A surface that mixes charged and greasy side chains poses a chemical problem: a binder must cover nonpolar patches while compensating every polar group it strips of water. The site considered here, on a putative bacterial GNAT family N-acyltransferase, is such a surface, and the binder is a nanobody. All structures and changes in binding are computed predictions, not measurements.

Target sequence: MAVRYIVADWDKHKEQLSAVRHEVFVKGQNVPLELEQDESDSRYSHILALDGDIPIGTARLTTDGHIGRVAVLKEYRKLGIGRELIRQIEEIAFELGFDEVELGAQLHAVPFYEKLGYRAFGNIYMDAGIEHRHMKKTL

Starting nanobody: QVQLVESGGGLVQPGGSLRLSCAASRSDFYILNMGWYRQAPGKERESVASHDRLGGTYYADSVKGRFTISRDNAKNTVYLQMNSLKPEDTAVYYCTTSDGIRGDRSWGQGTQVTVSS

Predicted complex (target, then binder):
Amino acid sequence: MAVRYIVADWDKHKEQLSAVRHEVFVKGQNVPLELEQDESDSRYSHILALDGDIPIGTARLTTDGHIGRVAVLKEYRKLGIGRELIRQIEEIAFELGFDEVELGAQLHAVPFYEKLGYRAFGNIYMDAGIEHRHMKKTL
Amino acid sequence: QVQLVESGGGLVQPGGSLRLSCAASRSDFYILNMGWYRQAPGKERESVASHDRLGGTYYADSVKGRFTISRDNAKNTVYLQMNSLKPEDTAVYYCTTSDGIRGDRSWGQGTQVTVSS
Repeated sequence: MAVRYIVADWDKHKEQLSAVRHEVFVKGQNVPLELEQDESDSRYSHILALDGDIPIGTARLTTDGHIGRVAVLKEYRKLGIGRELIRQIEEIAFELGFDEVELGAQLHAVPFYEKLGYRAFGNIYMDAGIEHRHMKKTL
Repeated sequence: QVQLVESGGGLVQPGGSLRLSCAASRSDFYILNMGWYRQAPGKERESVASHDRLGGTYYADSVKGRFTISRDNAKNTVYLQMNSLKPEDTAVYYCTTSDGIRGDRSWGQGTQVTVSS
């Protein structure tokens, strides 16, 4: 299987990006659709992972350097796709001039990001009953 | 997309009280998970309190029993009642929103709280 990663244009790829995000977050994690939809997406940077024509993964970088909307379809997890999505979005951040990127991670995902060079900072915090850490990485 | 405007900060003596307010610009405010962070000089931002869209409330250990978060969906506003204030509560307080799962946050501009005699 040869996974392709593209620097997505929101206007061209929003249906593919939204399909993955809907499947993972709205269906899989019960995020309200209204919170998943973000009018600012057209101004942000996106990576789309594809298996042939099938959209299977996403990542997003906001204009203030926050990495988010990192999603991989359940069937495609543990194949290194999440790691590659992060690597690709970090390259974009570097090219855009960011010295540092940051994200919020559910506590169970902290080890994954630590292996990618992220360091947690601040306190463990609760958000909607789920423990989180803020994490950052110097590029 | 969400604009958050904090108010109610100021200078107060130890043992005093303040009530912070945060107005949100969104008509569907009732679906937002709301919270308060603070940042003292030279320190990282830290979570203080949160009020999820389902009514759950959570507090940092350092403020439990002294601070109360509440919301008024009709006014699109979340509040932080701060009682028994201590000098170590001195910070810029930020209103924030999140979905509680993906770690995304929107932030207000902050309001200064200073606890000093």

Numbering runs sequentially along each chain, not by an antibody scheme. Each variant is made from the best design so far, and its substitutions carry forward only if it improves on that design.

Problem. Binder tyrosine 58 changes to glutamine and isoleucine 101 to leucine. Tyr58, in CDR2, rests on target Met126 and Gly129. Ile101, in CDR3, touches target Gln29 and Val31, and its backbone hydrogen-bonds to Gln106. How does the interaction change?

Solution. It is predicted to diminish. The variant cannot be placed reliably on the target, and neither substitution can be blamed alone.

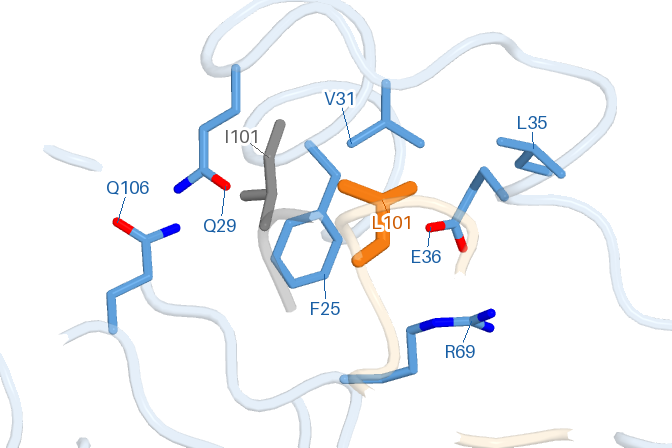
Isoleucine 101 to leucine, laid onto the earlier pose near target Gln29, Val31 and Gln106, with the old side chain gray, the new one orange and target residues blue. Only one of the repeated predictions is pictured each time, with dashes for its possible hydrogen bonds; the discussion ignores those that don't recur across predictions.

Problem. Binder tyrosine 58 changes to leucine and serine 98 to tyrosine. Tyr58 covers target Met126 and Gly129, while Ser98, in CDR3, hydrogen-bonds to target Asp127. Is affinity enhanced?

Solution. No, predicted affinity falls, and the binding geometry is uncertain. Losing a ring at 58 or crowding one into 98 could each be responsible.

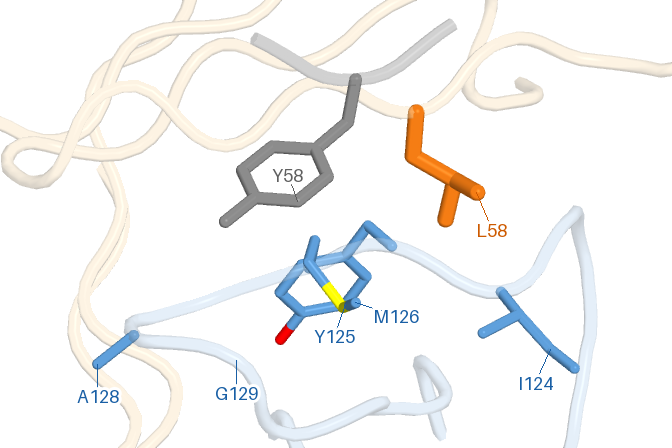
Tyrosine 58 to leucine, beside target Tyr125, Met126 and Gly129.

Problem. Binder isoleucine 31 changes to leucine and arginine 53 to tyrosine. Ile31, in CDR1, lies against target Glu34 and Leu35, and Arg53, in CDR2, against target Pro32. Is binding unchanged?

Solution. No, modelled binding goes down. There are no trustworthy new contacts to explain why.

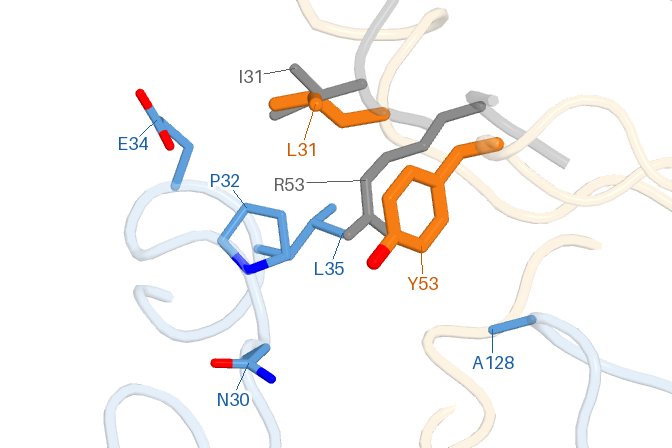
Isoleucine 31 to leucine and arginine 53 to tyrosine, near target Pro32, Glu34 and Leu35.

Problem. Binder arginine 53 changes to histidine and isoleucine 101 to serine. Arg53 touches target Pro32, and Ile101 contacts target Gln29, Val31 and Gln106. In brief, what effect is expected?

Solution. Essentially none is expected. His53 still touches target Pro32. Ser101 gives up target Gln29 and Val31 but hydrogen-bonds to Gln106 and, through its backbone, His132. Binder Gly100 loses its bond to that histidine, and binder Arg105 its salt bridge to target Asp127. Gains and losses may cancel.

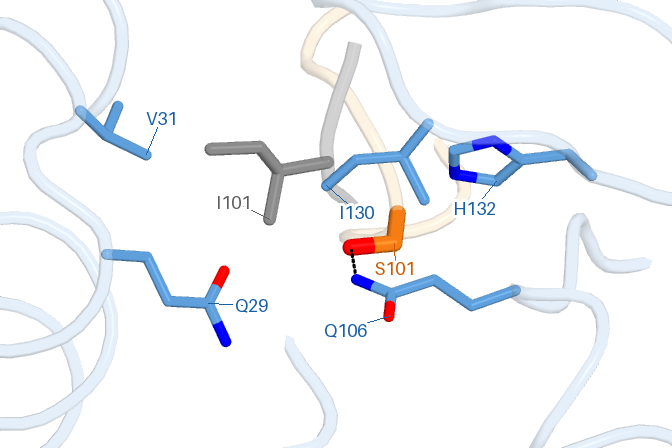
Isoleucine 101 to serine, near target Val31, Gln106 and His132.

Problem. Binder tyrosine 58, lying on target Met126 and Gly129, changes to methionine. Would dropping this variant mean missing a better binder?

Solution. No, predicted binding declines, with no dependable model of the complex. Because this substitution comes alone, it suggests that a flexible nonpolar chain cannot replace tyrosine's flat, hydroxyl-bearing ring.

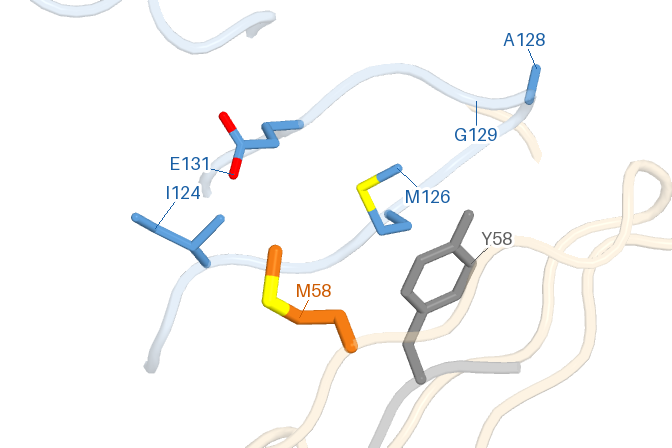
Tyrosine 58 to methionine, beside target Met126 and Gly129.

Problem. In the binder's CDR3, isoleucine 101 changes to valine and arginine 102 to leucine. Ile101 contacts target Gln29, Val31 and Gln106. Arg102 touches target Phe25, bonds to the Leu35 backbone and pairs with Glu36, but lies against the target's positive Arg69. State how the interaction changes.

Solution. It is predicted to be enhanced, and both substitutions carry forward. Val101 meets target Phe25, Gln29 and Gln106. Leu102 nestles among target Phe25, Val31, Leu35, Glu36 and Arg69, bonding to the last backbone to backbone. Replacing charge repulsion with nonpolar packing plausibly helps, although the two substitutions are not separated here and contacts also shift elsewhere.

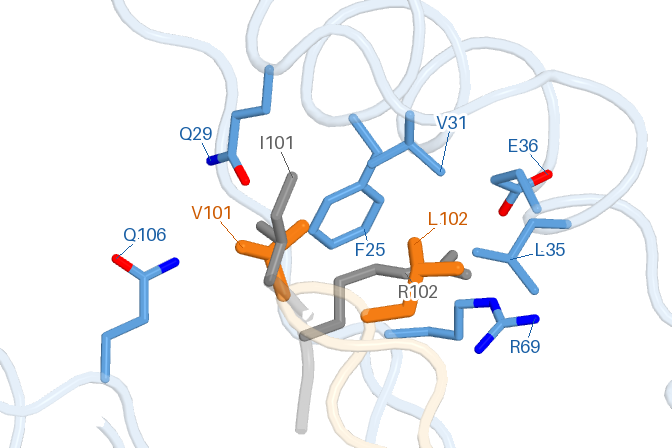
Arginine 102 to leucine and isoleucine 101 to valine, among target Phe25, Val31, Glu36 and Arg69.

Problem. In the binder's CDR2, leucine 54 changes to valine and tyrosine 58 to aspartate. Leu54 grazes target Ala128, while Tyr58 rests on target Met126 and bonds to the Gly129 backbone. Does affinity exceed that of the best design so far?

Solution. No, computed affinity is diminished, and the variant's placement is unclear. A short, charged aspartate probably covers methionine poorly, though Val54 may contribute.

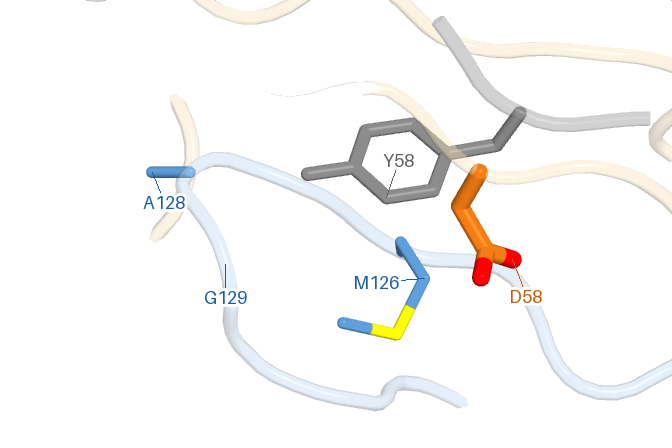
Tyrosine 58 to aspartate, beside target Met126, Ala128 and Gly129.

Problem. Binder leucine 32 changes to tryptophan and aspartate 52 to methionine. Leu32, in CDR1, only brushes target Leu35. Asp52, in CDR2, touches target Ala128 and hydrogen-bonds to its backbone. Does binding stay the same?

Solution. No, predicted binding falls sharply. No convincing complex emerges, so it is only a guess that the larger side chains disturb the loops.

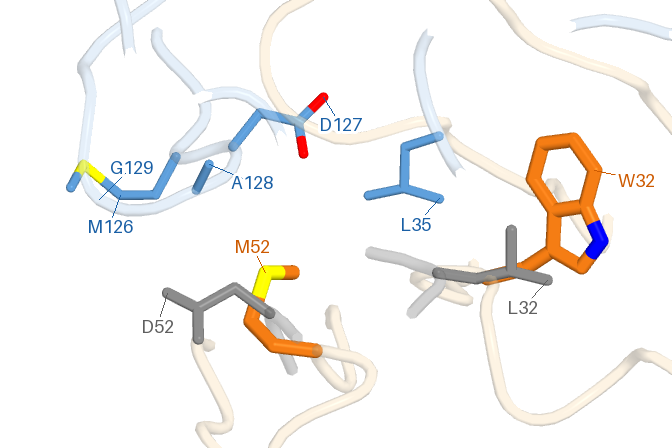
Aspartate 52 to methionine and leucine 32 to tryptophan, near target Leu35 and Ala128.

Problem. In the binder's CDR3, aspartate 99 changes to threonine and valine 101 to isoleucine. Asp99 touches target Leu35 and forms a salt bridge with Arg69, while Val101 meets target Phe25, Gln29 and Gln106. What is the expected effect?

Solution. Binding is expected to stay about level. Thr99 keeps target Leu35 without the salt bridge, and Ile101 contacts target Gln29, Val31 and Gln106. Unless the effects offset each other, both positions have some latitude, which points to Leu102 as the main source of the earlier gain.

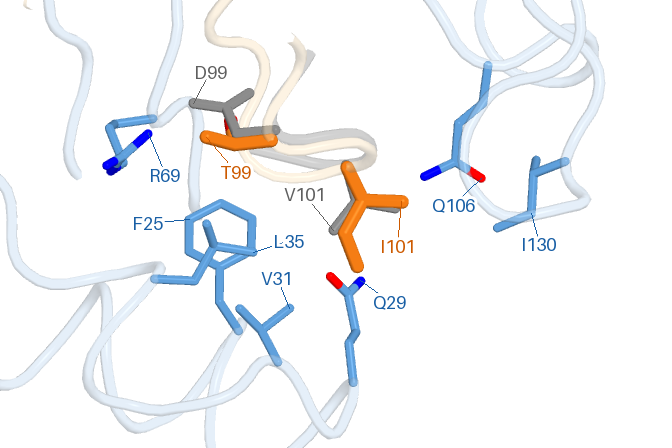
Valine 101 to isoleucine and aspartate 99 to threonine, near target Gln29, Leu35 and Arg69.

Problem. In the binder's CDR3, leucine 102 changes to methionine and aspartate 104 to tryptophan. Leu102 sits among target Phe25, Val31, Leu35, Glu36 and Arg69. Asp104 pairs with target Arg60 but lies near the target's negative Asp38. Would discarding this variant forfeit a better binder?

Solution. Yes, it is predicted to bind far better, and both substitutions are kept. Met102 occupies a different patch, formed by target Gly68, Val70 and Leu103, and its backbone hydrogen-bonds to target His66 and Gly104. Trp104 leans on target Tyr125. Methionine's flexible reach and relief from charge repulsion may both help, but their shares are unknown.

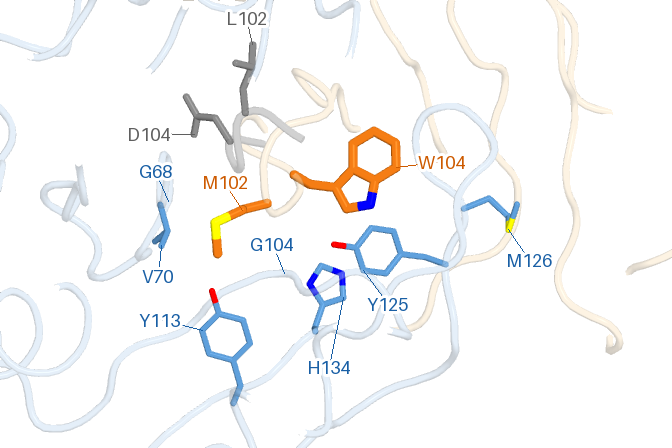
Leucine 102 to methionine and aspartate 104 to tryptophan, with the old binder laid onto the new pose near target Gly68, Val70 and Tyr125.

Problem. Binder serine 98, hydrogen-bonded to target Asp127, changes to arginine. How does this alter the interaction?

Solution. The predicted interaction is greatly diminished. Instead of pairing with the aspartate, Arg98 contacts target Tyr125 and the Met126 backbone. The binder shifts, and its Asp99, Val101 and Met102 lose contacts with target Arg69, Val31 and His66, respectively. Together with the Tyr98 variant, this suggests there is little room for bulk here.

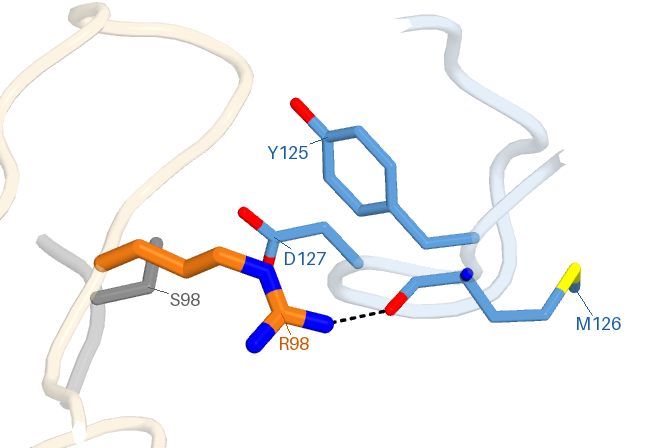
Serine 98 to arginine, beside target Tyr125, Met126 and Asp127.

Problem. Binder tryptophan 104, resting on target Tyr125, changes to tyrosine. Does this variant show enhanced affinity?

Solution. Yes, predicted affinity is enhanced, making this the best design so far. Tyr104 hydrogen-bonds to target Tyr44 and lies against Thr62 and His66. The smaller ring with its hydroxyl probably suits this polar patch, providing packing and a hydrogen bond together.

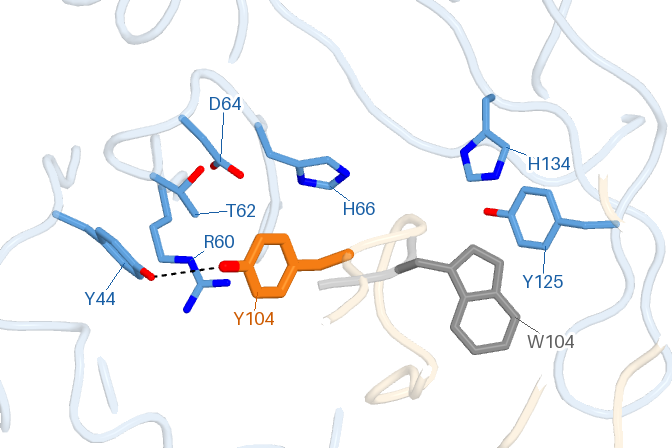
Tryptophan 104 to tyrosine, among target Tyr44, Thr62, His66 and Tyr125.

Problem. In the binder's CDR3, glycine 103 changes to asparagine and tyrosine 104 to leucine. Gly103 skims target His66, Gly104, Tyr125 and His134, while Tyr104 engages target Tyr44, Thr62 and His66. Is binding left unchanged?

Solution. No, computed binding drops steeply. Asn103 adds hydrogen bonds to target His66 and Gly104, but Leu104 makes only glancing contacts, and binder Met102 loses target Gly68, Val70 and Gly104. Either substitution could unseat the loop, apparently at a cost the new bonds cannot repay.

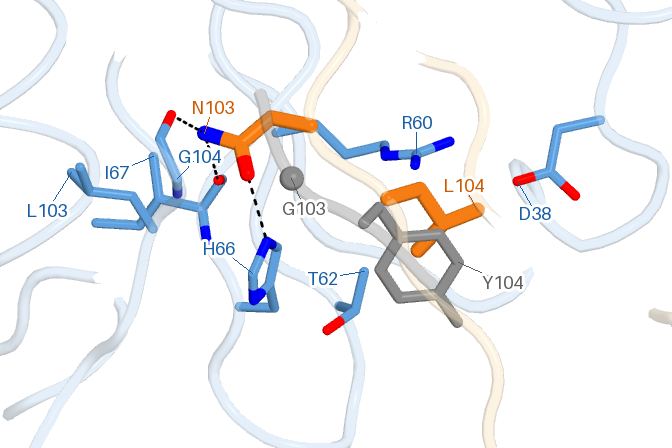
Glycine 103 to asparagine and tyrosine 104 to leucine, near target Thr62, His66 and Gly104.

Problem. Binder arginine 105, in CDR3 and now lying on target Tyr125, changes to phenylalanine. Briefly, what should happen to binding?

Solution. It is expected to weaken greatly. Phe105 touches target Tyr125 and His134, but binder Val101 loses target Val31 and Arg69, and binder Met102 its bond to target His66. The local gain seems to come at the expense of the rest of the loop.

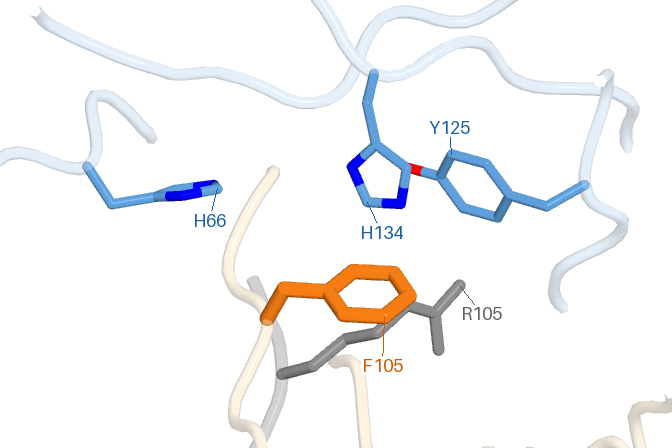
Arginine 105 to phenylalanine, near target His66, Tyr125 and His134.

Problem. Binder asparagine 33, in CDR1 and scarcely reaching target Leu35, changes to phenylalanine. Would omitting this variant mean overlooking a better binder?

Solution. No, it is predicted to bind far worse. The ring may be too bulky, but without a reliable structure the contacts offer no explanation.

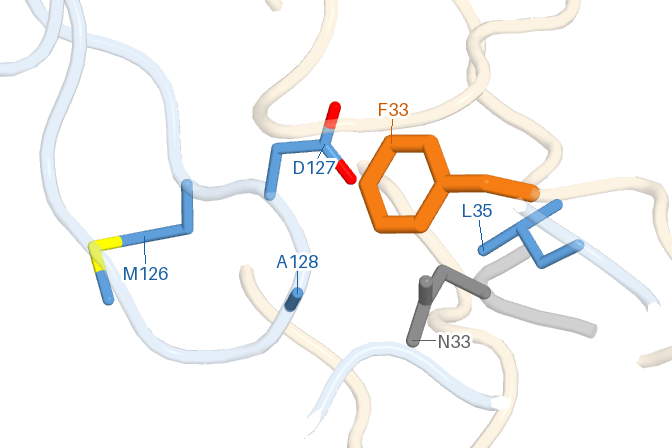
Asparagine 33 to phenylalanine, near target Leu35 and Asp127.

Problem. Binder tyrosine 58, on target Met126 and Gly129, changes to leucine, this time alone. State the effect on the interaction.

Solution. The modelled interaction is diminished. Leu58 touches target Ile124, Tyr125 and Met126, while the binder's framework residues Glu44 and Ser47 lose their packing against target Phe121 and Tyr125. Tyrosine may help seat this whole flank of the nanobody.

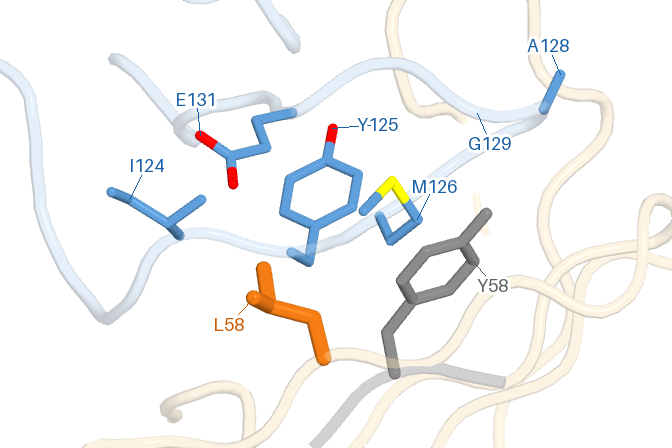
Tyrosine 58 to leucine, beside target Ile124, Tyr125, Met126 and Gly129.

Problem. Binder arginine 53, which touches target Pro32 and now hydrogen-bonds to the Asn30 backbone, changes to aspartate. Is affinity enhanced?

Solution. No, predicted affinity is much diminished, and the complex is poorly defined. Aspartate is short and cannot donate a side-chain hydrogen bond to a backbone carbonyl. Since histidine is tolerated in an earlier pair, lost reach or added negative charge may matter more than arginine itself.

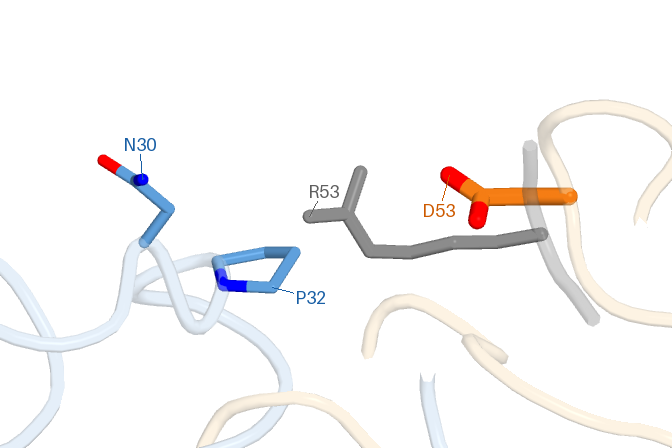
Arginine 53 to aspartate, laid onto the earlier pose beside target Asn30 and Pro32.

The best design overall carries isoleucine 101 to valine, arginine 102 to methionine and aspartate 104 to tyrosine. It is predicted to bind far better than the start, with moderate confidence in the modelled interface.

Final nanobody: QVQLVESGGGLVQPGGSLRLSCAASRSDFYILNMGWYRQAPGKERESVASHDRLGGTYYADSVKGRFTISRDNAKNTVYLQMNSLKPEDTAVYYCTTSDGVMGYRSWGQGTQVTVSS

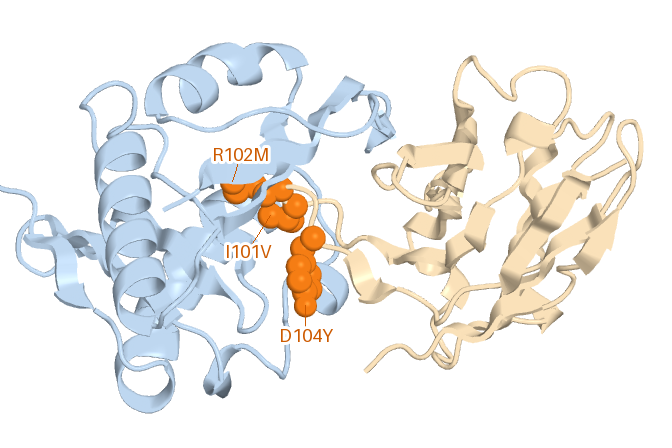
The whole final complex, with the target pale blue, the binder pale orange and side chains that differ from the start as orange spheres.

The predictions favor a binder with an uncharged stretch from 101 to 104 in CDR3. Valine suits 101, against target Phe25 and Val31, though this position appears tolerant. A flexible nonpolar chain at 102 reaches target Gly68, Val70 and Leu103 while its backbone makes hydrogen bonds. Glycine is retained at 103, and tyrosine is preferred at 104, where it bonds to target Tyr44.

Around this core, the favored design keeps Ile31, Arg53, Tyr58 and Arg105 against target Leu35, Pro32, Met126 and Tyr125, respectively, with untested framework contacts from its Tyr37, Glu44 and Ser47. The predictions argue against bulk at binder positions 33 and 98, aspartate at 53, phenylalanine at 105 and replacing Tyr58. Less certainly, because the substitutions come in pairs, they also disfavor enlarging 32 and 52 together and placing like charges beside target Arg69 or Asp38.